# Tuning a minibinder against a bacterial DUF4288 domain-containing protein

Target, a bacterial DUF4288 domain-containing protein: MSWYAVKSLYHFGIKESGKNIYEERIVCFKAKSFDSAHAKALKEAEKYAKDCNFELHPEQSAYKQDGKKLRNGYEVWSVLYESDLDLEAFYNEHYLKYDYNPDS

Starting minibinder: GSELVDAIVSVGGEIIRITDIEELAEALKKQKLDVLYLVDADASPEEKARVKQKAREELMKSEEIKIIGILFIPKKYYERLKELLPDIKVIIVR

Co-folded model of the target and the binder:
Amino acid sequence: MSWYAVKSLYHFGIKESGKNIYEERIVCFKAKSFDSAHAKALKEAEKYAKDCNFELHPEQSAYKQDGKKLRNGYEVWSVLYESDLDLEAFYNEHYLKYDYNPDS
Amino acid sequence: GSELVDAIVSVGGEIIRITDIEELAEALKKQKLDVLYLVDADASPEEKARVKQKAREELMKSEEIKIIGILFIPKKYYERLKELLPDIKVIIVR
Repeated sequence: MSWYAVKSLYHFGIKESGKNIYEERIVCFKAKSFDSAHAKALKEAEKYAKDCNFELHPEQSAYKQDGKKLRNGYEVWSVLYESDLDLEAFYNEHYLKYDYNPDS
Repeated sequence: GSELVDAIVSVGGEIIRITDIEELAEALKKQKLDVLYLVDADASPEEKARVKQKAREELMKSEEIKIIGILFIPKKYYERLKELLPDIKVIIVR
């Protein structure tokens, strides 16, 4: 089994200005594979979204970790964003665009 | 103390693992955060949820704040990390 960090994206509100508010959230899981890590992360993200009454984007990004053990289901990082983009457009602009353009 | 900082953050679309506190500060600067909340990695789920809600309310009510980071890290790194980030509003919730 290995540790995996899985990133999920949620829409949680709209400001008075009409701008959307998003939460990006990274949670760690011990799992046997990427498929297992994604399944664990999806279950956790769906519960989180239901408990908070947020909309969850269905796509996840996972990274296989080496080294120190972390607690299963342990959140390590979150970012809250304001954006004019809807959930799908925000995901595409923030994640897919950067994924094919690695830093130098 | 004897353990390296062991943080995982996202910069753009990339998830990165960082074990050096100066490198962590540089990665956080690249995020161009308006505000950074530091939360005890060992805090209860209830305390973590309370801090998350406070950060969401701050973003929702502000006309100026556009990006808030929330980093779950051991308390022993708070002061050094804050020293390394003089241009970011760093909030330590007690």

Every structure and binding effect described here is computed, not measured.

## Design 1: A41->V + L59->M

Next to the template (the best design so far, initially the starting sequence), A41->V + L59->M is predicted to bind about equally well. In the binder's second helix, methionine keeps leucine's packing against target K15, I21, L80 and Y81, so either flexible hydrophobe seems to fit. Loop residue 41 loses its backbone hydrogen bond and most of its contact with target Y74, at no evident net cost. The template stays.

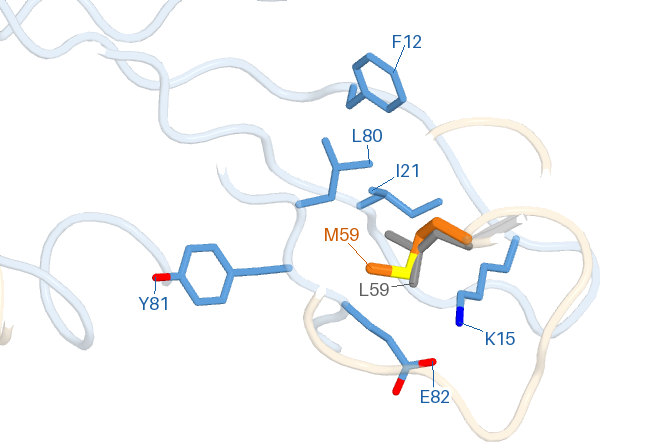
L59->M near target K15, I21, L80 and Y81, with the old side chain gray, the new one orange and target residues blue. The close-ups each come from a single predicted structure, whose polar contacts are dashed; the text counts only contacts that most of the models share.

## Design 2: S10->F + M60->W

With S10->F + M60->W, the modelled interaction is undermined. S10, on the binder's first strand, hydrogen-bonds to target K7 and E24; phenylalanine cannot, and only grazes target W77. Tryptophan in the second helix extends methionine's contact with target K15 and I21 to F12, G13 and I14, but binder I8 and I15 lose some packing. The added bulk may not repay the lost polar bonds. Neither substitution is kept.

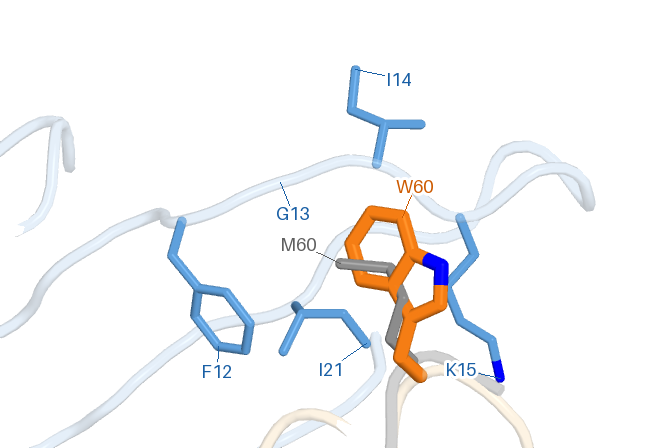
M60->W beside target F12, G13, I14, K15 and I21.

## Design 3: D6->V + R56->W

The pair here is D6->V + R56->W. Predicted outcome: loss of affinity. R56, in the binder's second helix, packs on target F12 and F54, forms a salt bridge with E23 and hydrogen-bonds to Y48. Tryptophan keeps the aromatic contacts and reaches C52 and L80, but gives up both polar bonds, which probably matters more. Loop residue 6 barely meets the target either way. The template is unchanged.

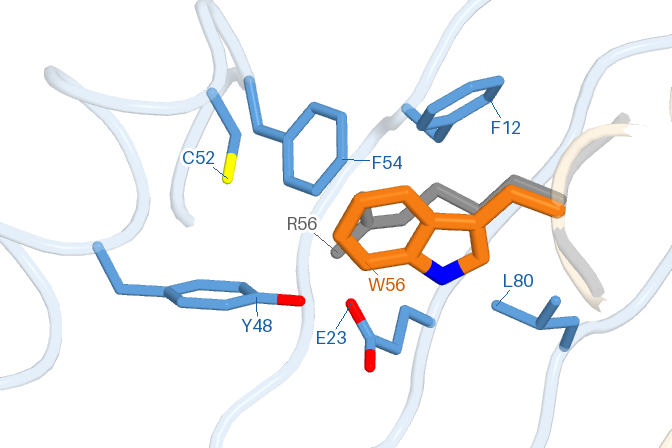
R56->W among target F12, E23, Y48, C52, F54 and L80.

## Design 4: S10->E + K52->I

Compared with the template, S10->E + K52->I is predicted to bind far worse. No reliable pose emerges, so only the old contacts can guide us. K52, in the binder's second helix, forms salt bridges with target E23 and E75 and hydrogen bonds with Y48 and S78, all beyond an isoleucine. Glutamate at 10 would also put negative charge near target E24. Either could be damaging, and both are dropped.

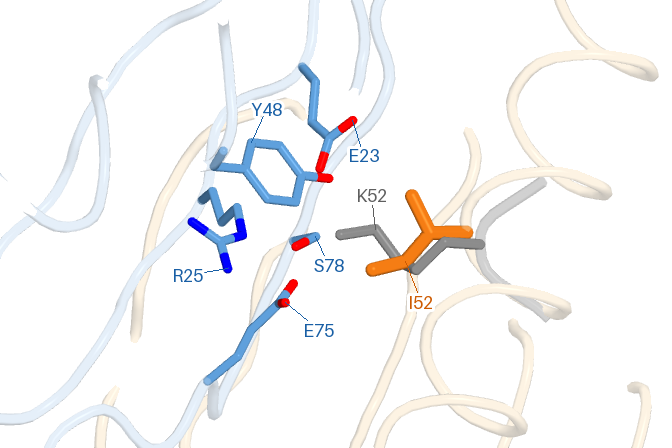
K52->I, laid onto the template's pose, with target E23, R25, Y48, E75 and S78.

## Design 5: G69->D + F72->Y

G69->D + F72->Y weakens the computed interaction. Both sit on the binder's fourth strand, which pairs backbone to backbone with the target. Tyrosine gains a hydrogen bond to target E75 but loses phenylalanine's backbone bond with V76. Aspartate presses on target W77, which glycine hardly touches, and binder I68 and I70 lose their packing on target L80. The strand probably sits less well, and the template stays.

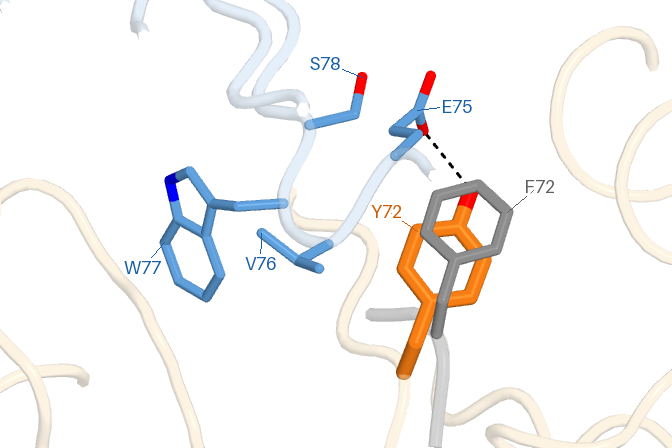
F72->Y alongside target E75, V76, W77 and S78.

## Design 6: A55->I + F72->W

For A55->I + F72->W, the prediction is a loss of affinity. Tryptophan keeps the backbone bond with target V76 and adds a hydrogen bond to E75, while helix residue 55 still only brushes target L80. The losses lie elsewhere, including binder R56's salt bridge to target E23 and binder L59's backbone bond to target K15. Either larger side chain might be nudging the helix. Neither carries forward.

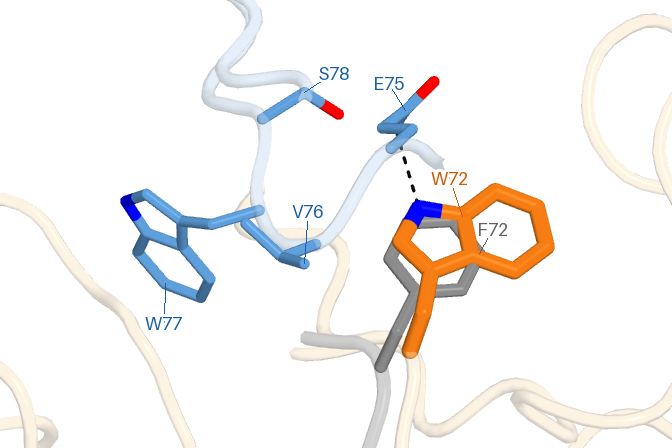
F72->W alongside target E75, V76, W77 and S78.

## Design 7: R56->N + I70->D

Against the template, R56->N + I70->D is expected to bind much more weakly. Short, neutral asparagine touches target F12 but loses arginine's contacts with E23, Y48 and F54. On the binder's fourth strand, aspartate retains the backbone bond to target S78 but not isoleucine's packing on S78 and L80. Losing a salt bridge while placing a charge beside a leucine plausibly explains the large drop. Both are discarded.

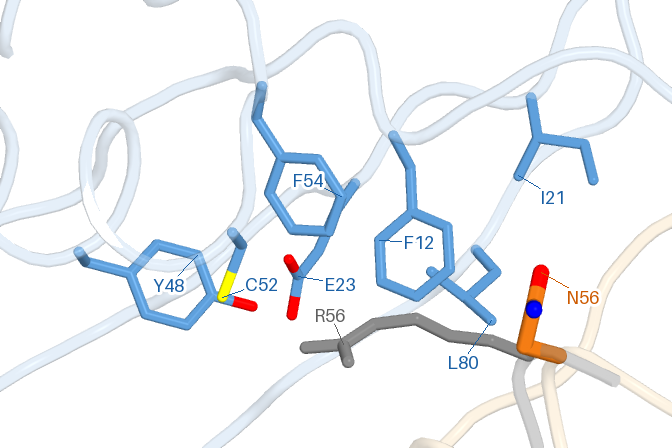
R56->N with target F12, E23, Y48 and F54.

## Design 8: I8->R + L28->Y

With I8->R + L28->Y, the predicted interaction is severely undermined, and the pose is too uncertain to read. In the template, I8 on the first strand packs against target A5, Q65 and V76, and L28 in the first helix rests on target W77. A long, charged arginine likely suits that largely nonpolar spot poorly, and tyrosine may crowd W77. The template stays.

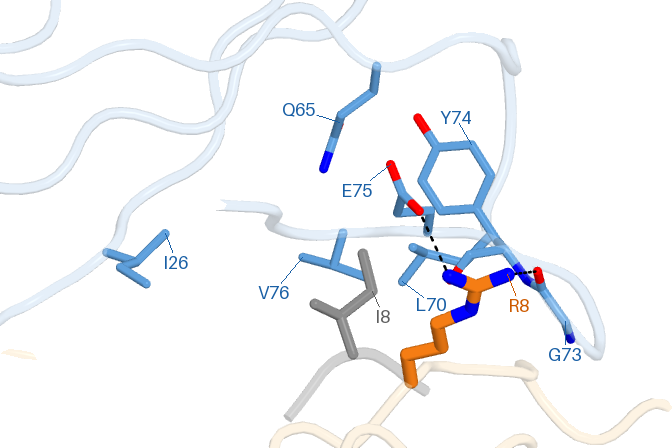
I8->R near target I26, Q65 and V76.

## Design 9: V9->F + L71->I

Next is V9->F + L71->I. Predicted outcome: essentially no change in affinity. These residues, on the binder's first and fourth strands, pack against target W77 both before and after. That tryptophan seems to accept hydrophobic neighbors of different shapes here. With no clear gain, neither substitution is adopted.

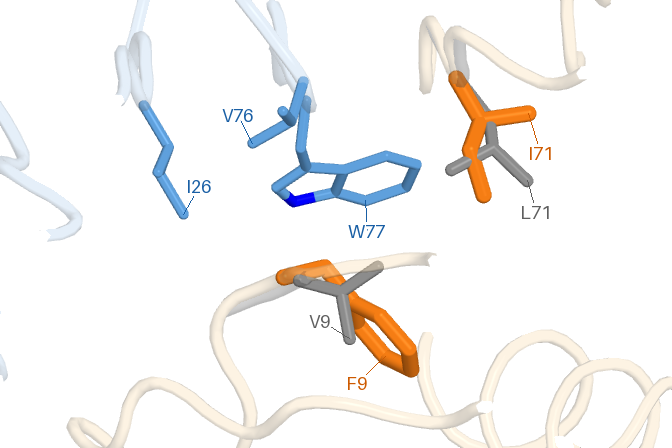
V9->F + L71->I around target W77, with I26 and V76.

## Design 10: E3->S + D6->W

Relative to the template, E3->S + D6->W is predicted to bind worse. Both lie in the binder's N-terminal loop, where position 3 has no stable target contact either way. Aspartate at 6 barely reaches the target, whereas tryptophan packs on target Q65 and G67 and hydrogen-bonds to the backbone of K68. These added contacts do not explain the decline. The template is retained.

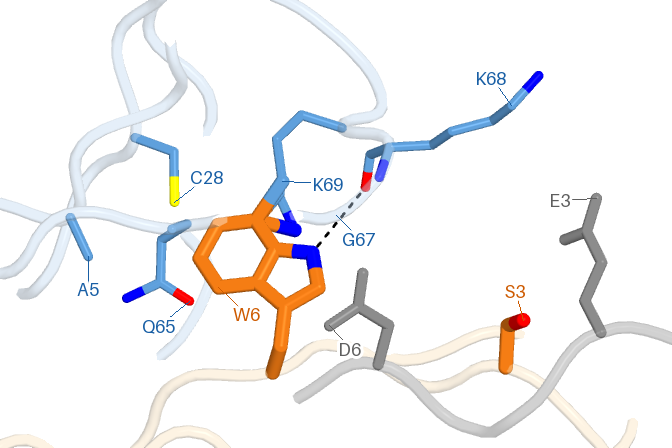
E3->S + D6->W near target Q65, G67 and K68, with the old binder laid onto the new pose.

## Design 11: D6->G + R17->F

Under D6->G + R17->F, the modelled interaction suffers. R17, on the binder's second strand, hydrogen-bonds to the backbone of target D66 and packs on G67. Phenylalanine instead lies against target Y63 and Q65, with no way to make that bond. Glycine gives up the faint contact at 6 and may loosen the loop. Either could contribute, and neither is kept.

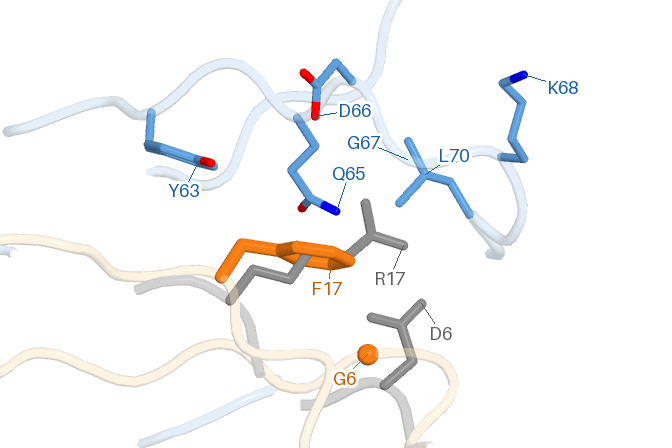
D6->G + R17->F near target Y63, Q65, D66, G67 and K68.

## Design 12: R17->Q + A41->E

The substitutions are R17->Q + A41->E. Predicted outcome: gain of affinity. Glutamine packs on target Y63 and Q65, as phenylalanine does, yet keeps the hydrogen bond to the D66 backbone. Binder I15 also picks up target K7, S61 and A62, though it does so in some poorer designs too. Glutamate at 41 loses alanine's backbone bond to target Y74 and scarcely touches it. Glutamine looks the likelier contributor, but is not tested alone. This design becomes the template.

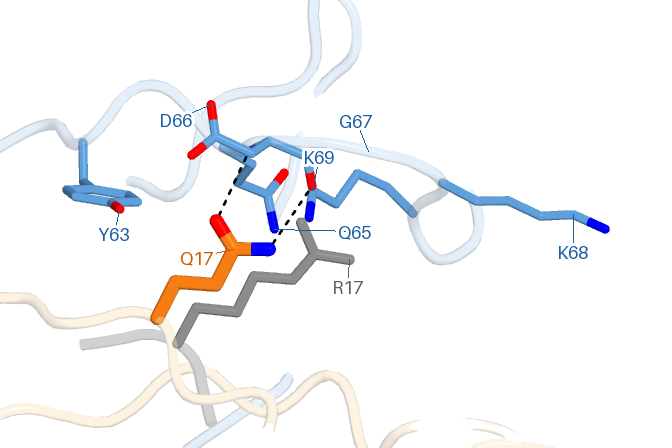
R17->Q beside target Y63, Q65, D66 and G67.

## Design 13: Q17->L + E41->A

Next to the new template, Q17->L + E41->A is computed to bind worse. Leucine has no lasting target contact, giving up glutamine's bond to target D66 and its packing on Y63 and Q65. Restoring alanine at 41 does not restore the bond to target Y74. This supports the idea that position 17 needs a hydrogen-bond donor. Q17 and E41 stay.

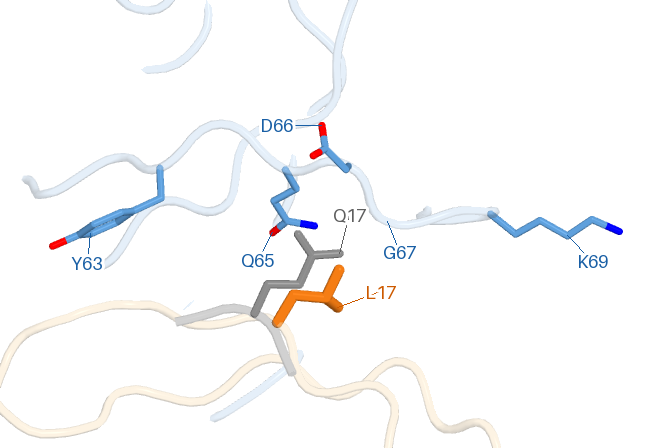
Q17->L beside target Y63, Q65 and D66.

## Design 14: P45->E + I67->K

Due to P45->E + I67->K, the predicted interaction is reinforced. On the binder's fourth strand, lysine keeps isoleucine's contact with target Y81 and adds V79, probably by laying its long hydrocarbon stem across them. Binder L36 also comes to rest on target W77. Position 45, in the second helix, has no steady target contact before or after, so any benefit there would likely be indirect. Credit cannot be divided, and both substitutions enter the template.

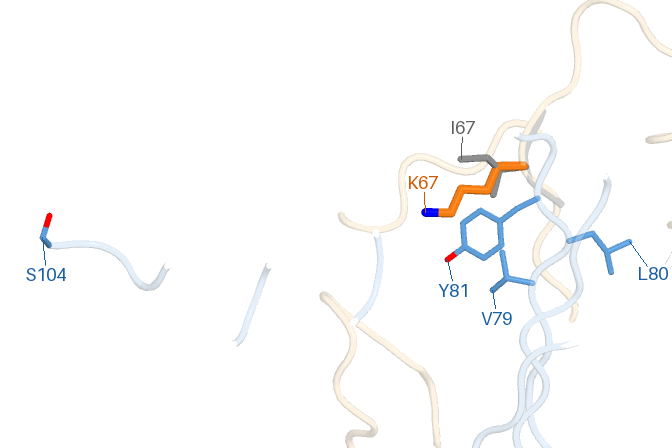
I67->K with target V79, L80 and Y81.

## Design 15: V9->I + M60->L

For V9->I + M60->L, predicted affinity is about unchanged. Isoleucine on the binder's first strand packs on target W77 just as valine does. Leucine in the second helix keeps methionine's contact with target I21 but not K15. These conservative swaps appear tolerated, but the template keeps V9 and M60.

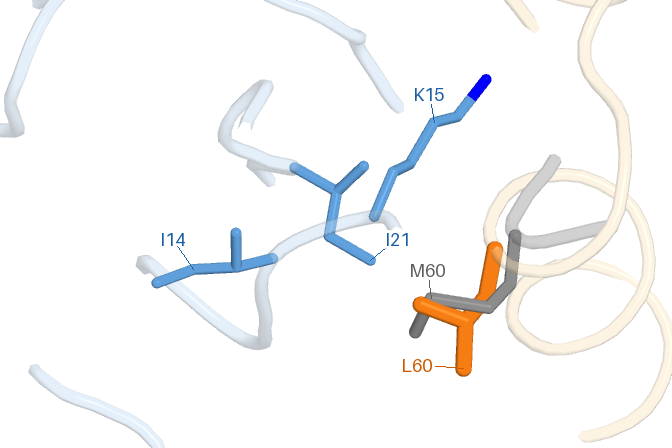
M60->L near target I14, K15 and I21.

## Design 16: S10->L + Q17->I

Set against the template, S10->L + Q17->I is expected to bind less well. Leucine trades serine's hydrogen bond to target E24 for packing on K7, and binder G13 loses its backbone bond to that lysine. Isoleucine at 17 only skims target Q65 and G67, with no bond to D66. Both sites seem to prefer polar side chains, so S10 and Q17 remain.

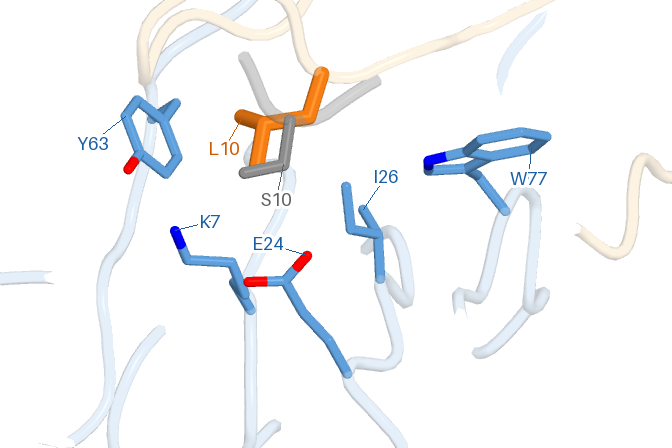
S10->L among target K7, E24, I26, Y63 and W77.

## Design 17: E41->D + R56->E

E41->D + R56->E sharply weakens the modelled interaction. Glutamate at 56 retains contact with target F12 but loses E23, Y48 and F54, and brings a negative charge toward the acidic E23. Binder Q17 and I65 also lose hydrogen bonds to the target. Aspartate at 41 gains a backbone bond to target R71, which makes the charge reversal at 56 the stronger suspect. Neither is carried forward.

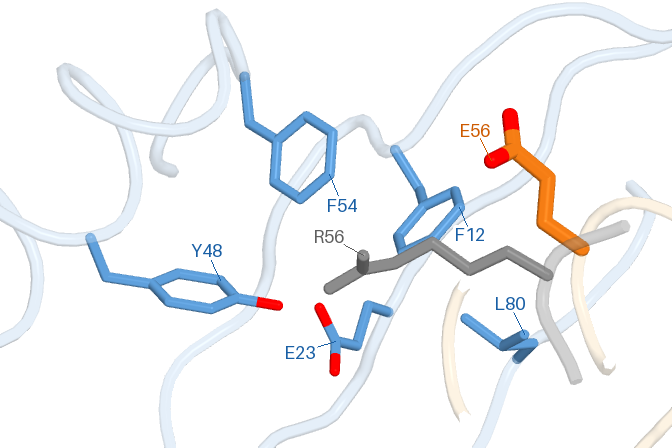
R56->E with target F12, E23, Y48 and F54.

## Design 18: V9->I + Q53->K

The pair is V9->I + Q53->K. Predicted outcome: no real change in affinity. Isoleucine again preserves the packing on target W77. Position 53, in the binder's second helix, makes no persistent target contact as glutamine or lysine, so the added charge apparently finds no partner. The template stays.

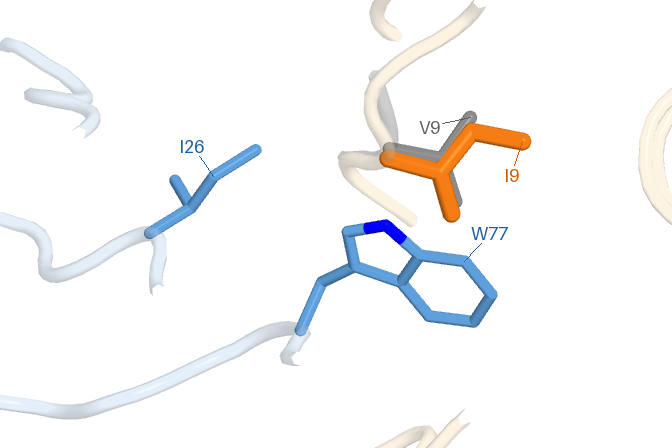
V9->I near target I26 and W77.

## What this target wants from a binder

Design 14 is the best overall, carrying R17->Q + A41->E + P45->E + I67->K. It has a confidently modelled interface and is predicted to bind better than the start.

Final sequence: GSELVDAIVSVGGEIIQITDIEELAEALKKQKLDVLYLVDEDASEEEKARVKQKAREELMKSEEIKKIGILFIPKKYYERLKELLPDIKVIIVR

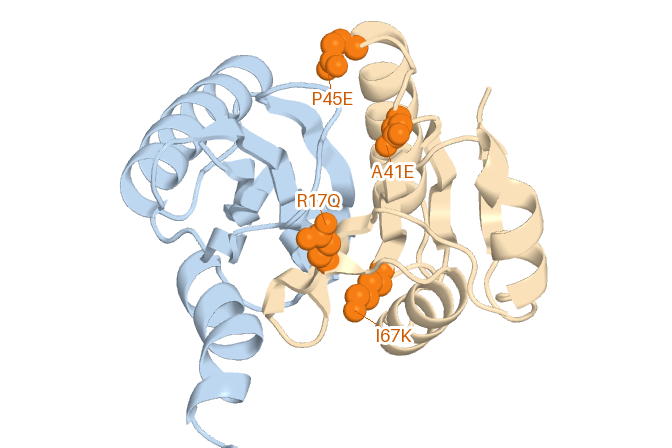
The final complex, with the target pale blue, the binder pale orange and the side chains that differ from the start as orange spheres.

Substitutions were tested in pairs, so preferences at single positions are inferences. The predictions favor a binder strand whose residues 66, 68, 70 and 72 pair with the backbone of target E82, L80, S78 and V76. Keep I70 hydrophobic and phenylalanine at 72; lysine suits 67. They also favor long, positive side chains at binder 52 and 56, facing the acidic patch of target E23 and E75 and hydrogen-bonding to Y48.

For packing, the models favor binder I8 and I15 against the surface around target A5 and I26, and binder V9, L28, L36 and L71 around target W77. Positions 9, 59, 60 and 71 tolerate the conservative hydrophobic swaps tried. For polar contacts, they favor a small hydroxyl at binder 10 for target E24, and glutamine at 17 to combine packing with a bond to the target's D66 backbone.

Going by the predictions, avoid removing the positive charge at 52 or 56, putting charges at 8, 69 or 70, or making 10 and 17 hydrophobic. Extra contact alone is a poor guide: every design that introduces a tryptophan is predicted to bind worse, even where it touches more of the target.